Scientist: A binder to this DUSAM domain-containing protein from Myxococcaceae faces helices that mix hydrophobic side chains with charged ones. How does it cover the former without stripping the latter of water and leaving them unpaired?

The target is: MSKTIDWGPIRALARRVLTEGERLALTRKEKALLKRTAAEVGISASEVGSALTTEEGALSLLQEESRRIRESTRRLMDALHRMYQHKDKGDFDSARQEMRDVLAVEVVPHYRAIAQGQLDAMAGEPQQGEREPGASTRAVLSRRTLLRLRGR

The starting minibinder, 65 residues long, is: MTEEEIIEKDIEKIKELAKKLGLTEKEYEEFKELYLLATGEESPSDALKKIIAFMKHLARAKAAQ

Predicted complex (target, then binder):
Amino acid sequence: MSKTIDWGPIRALARRVLTEGERLALTRKEKALLKRTAAEVGISASEVGSALTTEEGALSLLQEESRRIRESTRRLMDALHRMYQHKDKGDFDSARQEMRDVLAVEVVPHYRAIAQGQLDAMAGEPQQGEREPGASTRAVLSRRTLLRLRGR
Amino acid sequence: MTEEEIIEKDIEKIKELAKKLGLTEKEYEEFKELYLLATGEESPSDALKKIIAFMKHLARAKAAQ
């Protein structure tokens, strides 16, 4: 259904309430925003329903959503940075591991999908330690010729 | 200049760079989205720097293939 994530509204609400001291009024719009954001950051509908029964619960929910957004975004951006550095060096095992490490802890579905997409795109890429064939025909021929001659 | 105006200009820069680097429309949309998600956690300038770096890394990796 929703294919685009826009956390502008929840970030604005968090700024007004958690930083500037505005009371969380729990208007219909604010409740809908909290429910939508909860799903986007992997908080269950049951937890949301319970949280929204009190002002204290709603504040905790807003705090938790804000914390997840911040931590998950930093985690993904740092992991992508390291992944691209590994890919530049031809170390695709480490690049894939960066995305697997995200998937091991990430609860934000959109970010899980990004990490999985990167992992899928790297399927079958060569491992670190494979030398690019230079002008050395001997090195290339040795590997391929030996395999063929031995019948393996 | 308002933050919204800065973000709109940064998105245009990302679009133009994607064209220059020969990235696909899907790749452009993915970097644009990452930029927008990151700007809420850090300044638009810092987010743009990271996205530009990611785009250039991808382009280099594709050229090496």

Colleague: We can compare each mutant with the template, the best design so far. All structures and binding changes here come from computed predictions of each interface, not from measurements.

Scientist: What does p.Phe54Leu do in the binder's third helix?

Colleague: It is predicted to diminish binding. Phe54 lies against the target's Met77, Leu80, His81 and Tyr84. Leucine misses Met77, as does binder Ala38 in this mutant, so the shorter side chain probably covers too little of the patch.

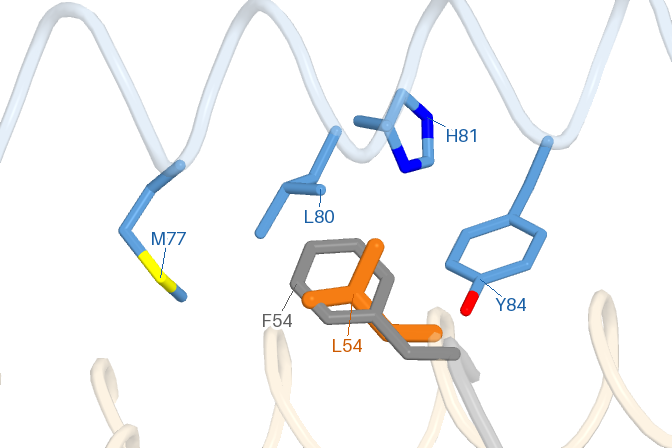
The p.Phe54Leu site, with the old side chain gray, the new one orange, and target Met77, Leu80, His81 and Tyr84 blue. In every panel, a dashed line is a polar contact in that particular model; the text counts only contacts that most of the models share.

Scientist: And p.Glu33Met, in the second helix?

Colleague: Predicted affinity is about the same. Methionine gives up glutamate's hydrogen bond to target His110, but still touches that residue and adds target Thr4, perhaps an even trade. The template stays.

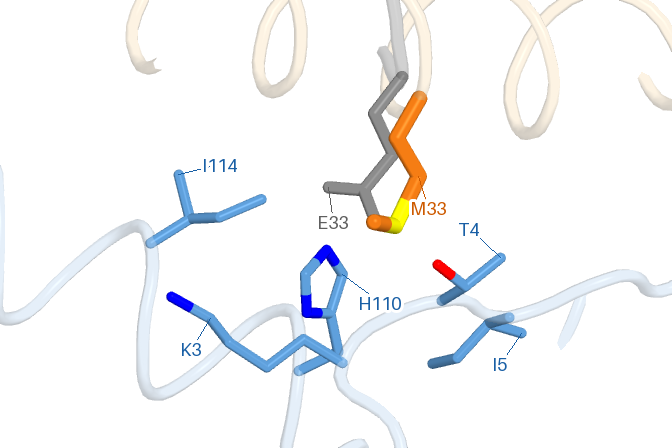
The p.Glu33Met mutation near target Thr4 and His110.

Scientist: What about p.Ala38Ile, further along that helix?

Colleague: It is predicted to destabilize the complex. Isoleucine keeps alanine's contact with target Met77 and adds Thr73, but the binder shifts. Its Glu33 loses the hydrogen bond to target His110, and its Leu37 leaves target Tyr111. The branched side chain may be too bulky here.

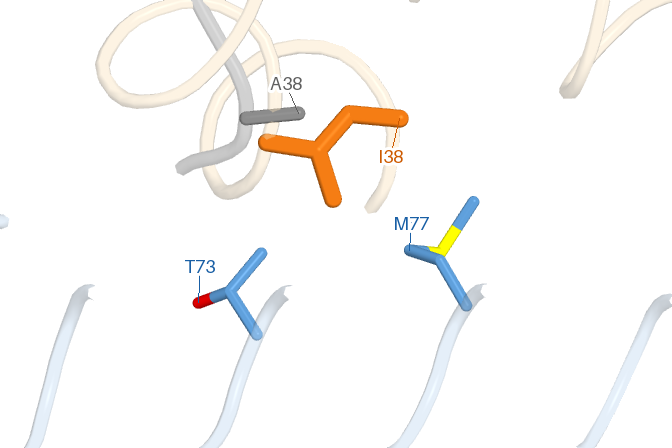
The p.Ala38Ile mutation beside target Thr73 and Met77.

Scientist: How does p.Glu41Trp fare, in the loop after that helix?

Colleague: Predicted binding holds level, so glutamate stays. Tryptophan gives up a salt bridge to target Arg11 and contact with Thr73, while reaching the target's Trp7, Ser66 and Ile69. The binder moves, and its Leu37 loses a backbone hydrogen bond to Arg11. New packing may offset the lost polar bonds.

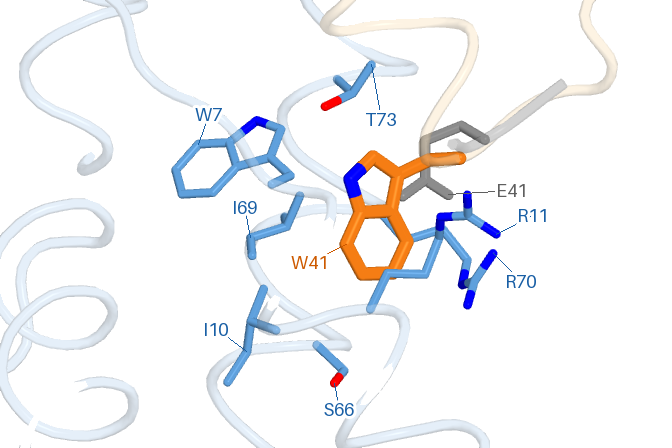
The p.Glu41Trp mutation among target Trp7, Arg11, Ser66, Ile69 and Arg70.

Scientist: What happens with p.Glu30Phe, in the second helix?

Colleague: It is predicted to boost binding, and this mutant becomes the template. Glutamate has no consistent partner, whereas phenylalanine rests on target Ile114. Binder Phe31 and Leu58 also meet target Tyr84, and binder Ala61 meets target Lys87. The ring probably helps by covering nonpolar surface that suits a carboxylate poorly.

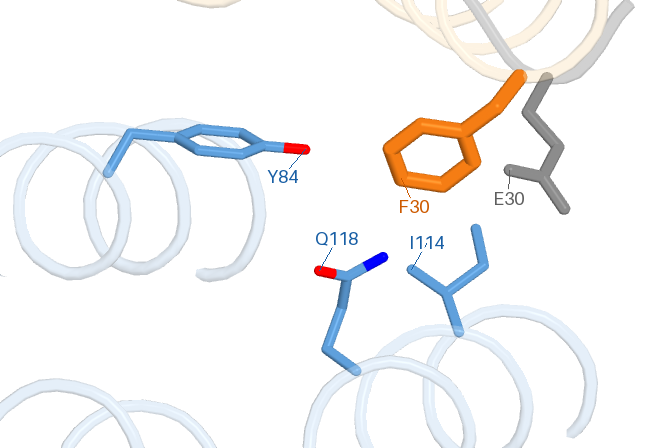
The p.Glu30Phe mutation with target Tyr84, Ile114 and Gln118.

Scientist: And next door, p.Phe31Asn?

Colleague: There is no appreciable change in predicted affinity, and the template stands. Asparagine loses the ring's contact with target Tyr84, and binder Ala61 leaves target Lys87, while binder His57 gains packing against target Asp88. The ring's contact appears dispensable here.

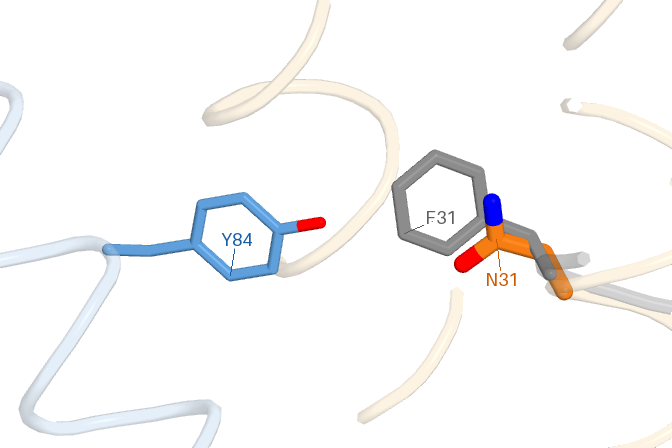
The p.Phe31Asn mutation beside target Tyr84.

Scientist: What does p.Leu34Trp do, one helical turn along?

Colleague: Predicted affinity is far lower. Leu34 sits against target Leu80, but with tryptophan the binder cannot be placed reliably. The large indole may not fit between the helices, though there are no dependable new contacts to confirm that.

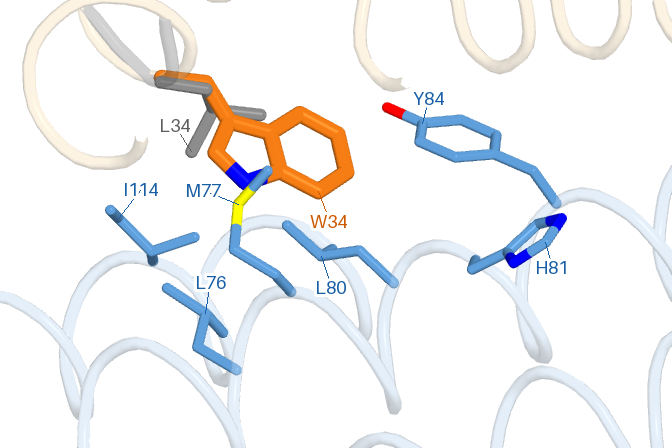
The p.Leu34Trp mutant laid onto the template's pose, near target Leu76, Met77 and Leu80.

Scientist: And p.Leu37Thr, late in the same helix?

Colleague: It is predicted to destabilize the complex severely. Leucine fits against target Trp7 and Tyr111. Threonine loses both and meets the target's Ile69 and Thr73 in an altered pose, still hydrogen bonding to Arg11. Binder Glu33 swaps target His110 for Arg11, and binder Leu34 leaves target Leu80. A small polar residue apparently cannot anchor the helix on those aromatic rings.

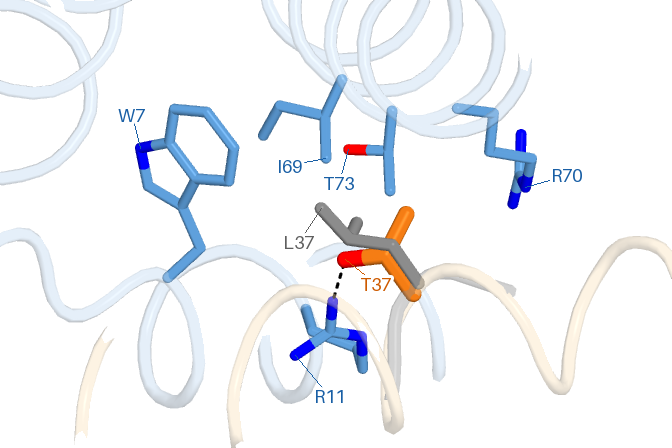
The p.Leu37Thr mutation, with the old binder laid onto the new pose, near target Trp7, Arg11, Ile69 and Thr73.

Scientist: Back at position 33, what about p.Glu33Gln?

Colleague: That is predicted to diminish binding. Glutamine loses target His110 altogether and touches Thr4. Binder Leu34 gains target Met77, but binder Phe31, Leu58 and Ala61 lose their contacts. Methionine's neutral result on the earlier template suggests that the missing hydrogen bond is not the whole cause; the wider loss of contact may matter.

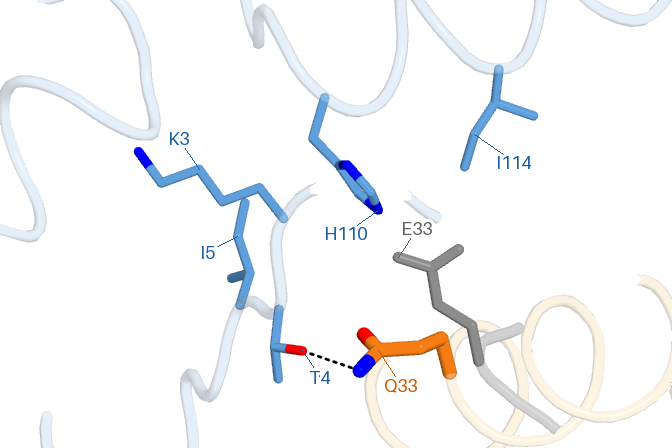
The p.Glu33Gln mutation near target Thr4 and His110.

Scientist: How does p.Phe54Met fare, in the third helix?

Colleague: It is predicted to stabilize the complex, and joins p.Glu30Phe in the template. Like phenylalanine, methionine touches target Met77, Leu80, His81 and Tyr84. In addition, binder Leu34 now reaches Met77 and binder His57 settles against target Asp88. A flexible, unbranched chain may let its neighbours fit more closely.

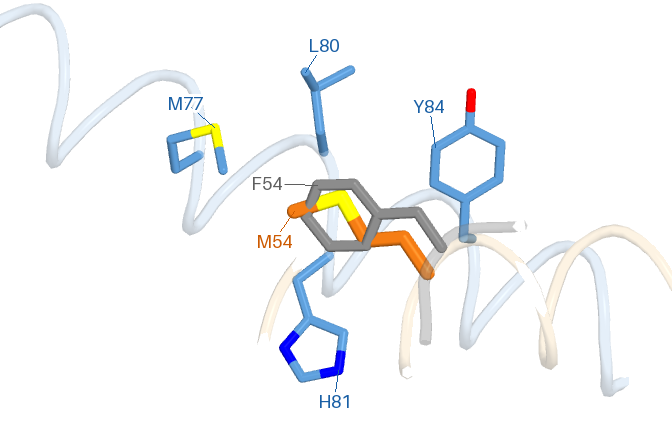
The p.Phe54Met mutation among target Met77, Leu80, His81 and Tyr84.

Scientist: What about p.Gln65Asp, at the binder's C terminus?

Colleague: Predicted affinity hardly moves, so glutamine stays. It only grazes target Glu125, and aspartate puts a like charge near that residue. An exposed chain end may be mobile and hydrated enough to soften the repulsion.

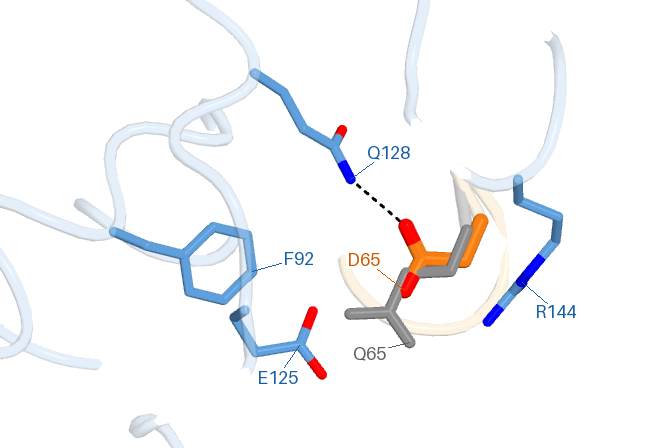
The p.Gln65Asp mutation with target Phe92, Glu125, Gln128 and Arg144.

Scientist: And p.Glu41Ser, in the loop?

Colleague: Binding is predicted to be much the same, and the template is kept. Glutamate's salt bridge to target Arg11 and its packing there and on Ile69, Arg70 and Thr73 give way to a hydrogen bond to Arg11. Binder Lys50 gains target Met77. With tryptophan also tolerated, this position seems undemanding.

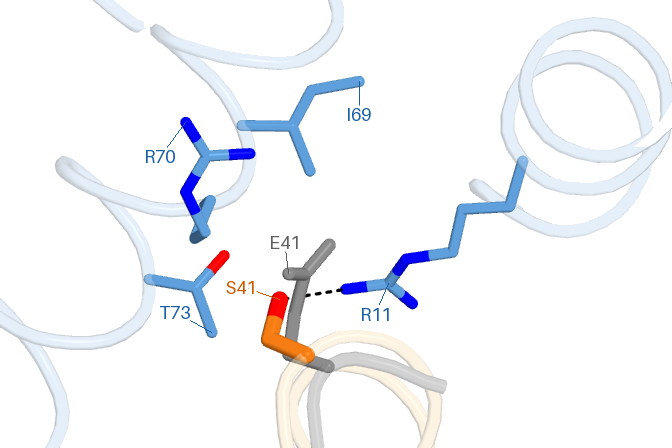
The p.Glu41Ser mutation near target Arg11, Ile69, Arg70 and Thr73.

Scientist: What does p.Thr39Ser do in that loop?

Colleague: It leaves predicted affinity essentially unchanged and is not carried forward. Threonine's backbone hydrogen bonds to target Arg11, while serine has no lasting contact. Binder Leu37 and Glu41 also lose interactions with Arg11, suggesting that this network contributes little overall.

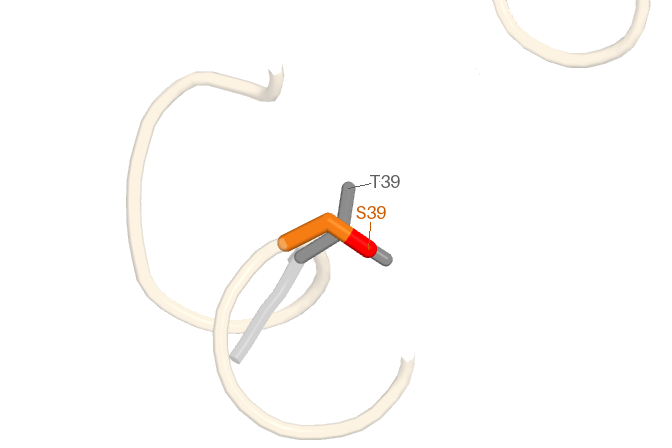
The p.Thr39Ser mutation, with no target residue close enough to draw.

Scientist: And p.Phe31Leu, in the second helix?

Colleague: Predicted affinity is lower. Leucine loses the ring's contact with target Tyr84, but so does asparagine, without penalty, on the earlier template. The contacts do not explain the difference.

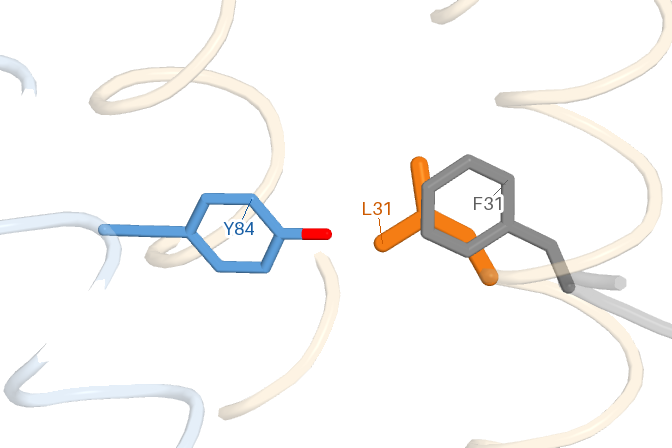
The p.Phe31Leu mutation beside target Tyr84.

Scientist: How about p.Arg60Lys, in the third helix?

Colleague: The complex is predicted to be about as stable, and arginine stays. Both residues lie against target Asp88 and form a salt bridge with it, so either positive side chain seems to serve.

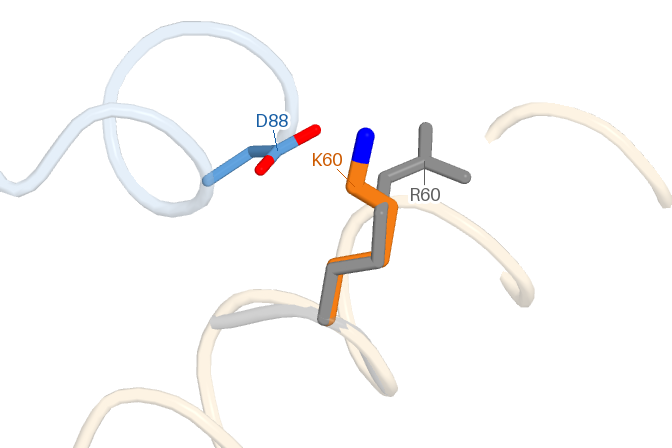
The p.Arg60Lys mutation beside target Asp88.

Scientist: What happens with p.Leu34Phe, in the second helix?

Colleague: It is predicted to diminish binding. The ring keeps leucine's partners, target Met77 and Leu80, and adds Leu76 and Tyr111, but the binder moves. Its Phe30 trades target Gln118 for Leu80, and its Ala38 loses target Met77 as its Lys50 gains it. As with tryptophan, extra bulk probably disturbs the fit.

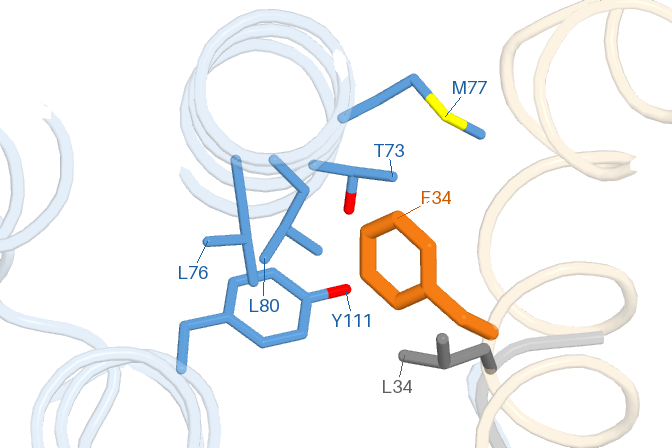
The p.Leu34Phe mutation among target Leu76, Met77, Leu80 and Tyr111.

Scientist: And p.Gly40Tyr, in the loop?

Colleague: Predicted binding is comparable, so glycine remains. Where glycine just brushes target Arg11, tyrosine lies along the target's Trp7, Gly8 and Arg11 and hydrogen bonds to Asp6. Binder Leu37 and Glu41 lose interactions with Arg11, and the added surface brings no net gain.

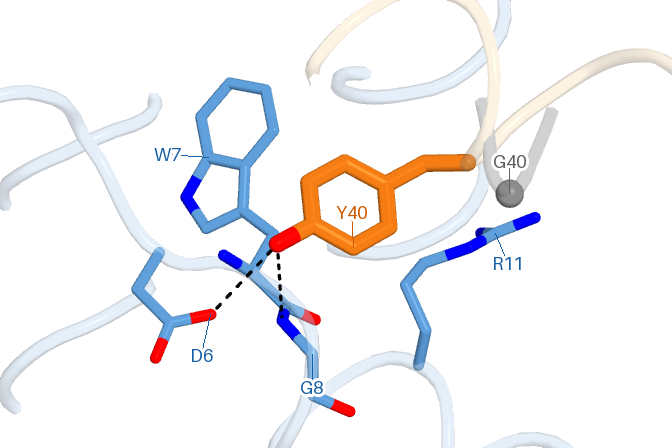
The p.Gly40Tyr mutation near target Asp6, Trp7, Gly8 and Arg11.

Scientist: What does p.Met54Leu do, in the third helix?

Colleague: It is predicted to diminish binding sharply. Leucine again keeps target Leu80, His81 and Tyr84 but misses Met77. Binder Phe30 and His57 lose target Gln118 and Gln85 respectively, although binder Glu33 gains packing on target His110. Both leucine mutants suggest that reach and shape matter here, beyond hydrophobicity.

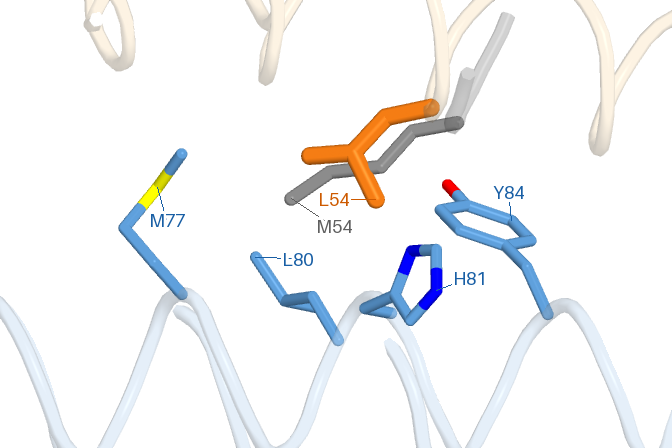
The p.Met54Leu mutation among target Met77, Leu80, His81 and Tyr84.

Scientist: Which design ranks highest overall?

Colleague: The one carrying p.Glu30Phe + p.Phe54Met. Its interface is modelled with confidence, and its predicted affinity is far higher than the starting design's.

Its sequence is: MTEEEIIEKDIEKIKELAKKLGLTEKEYEFFKELYLLATGEESPSDALKKIIAMMKHLARAKAAQ

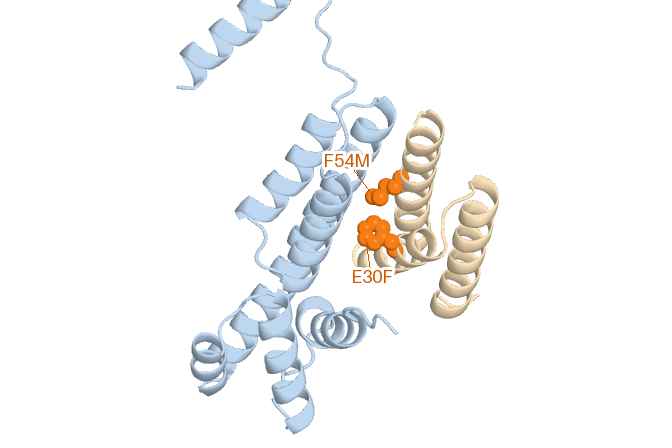
The whole final complex, with the target pale blue, the binder pale orange and the side chains that differ from the start as orange spheres.

Scientist: So what does this target want from a binder?

Colleague: The predictions favor a closely fitted hydrophobic face. That means binder Phe30 against target Ile114 and Gln118, flexible binder Met54 spanning target Met77, Leu80, His81 and Tyr84, and binder Leu37 on target Trp7 and Tyr111. Beside target Met77, they favor the binder's medium-sized Leu34 and small Ala38. Around this face, the favored design keeps its Phe31 on target Tyr84, its Glu33 at target His110, and its His57 and a positive residue at 60 beside target Asp88.

Binder positions 39 to 41 and 65 tolerate the mutations tried, without predicted gain. The predictions disfavor extra bulk at 34 or 38, threonine at 37, glutamine at 33, and leucine at 31 or 54.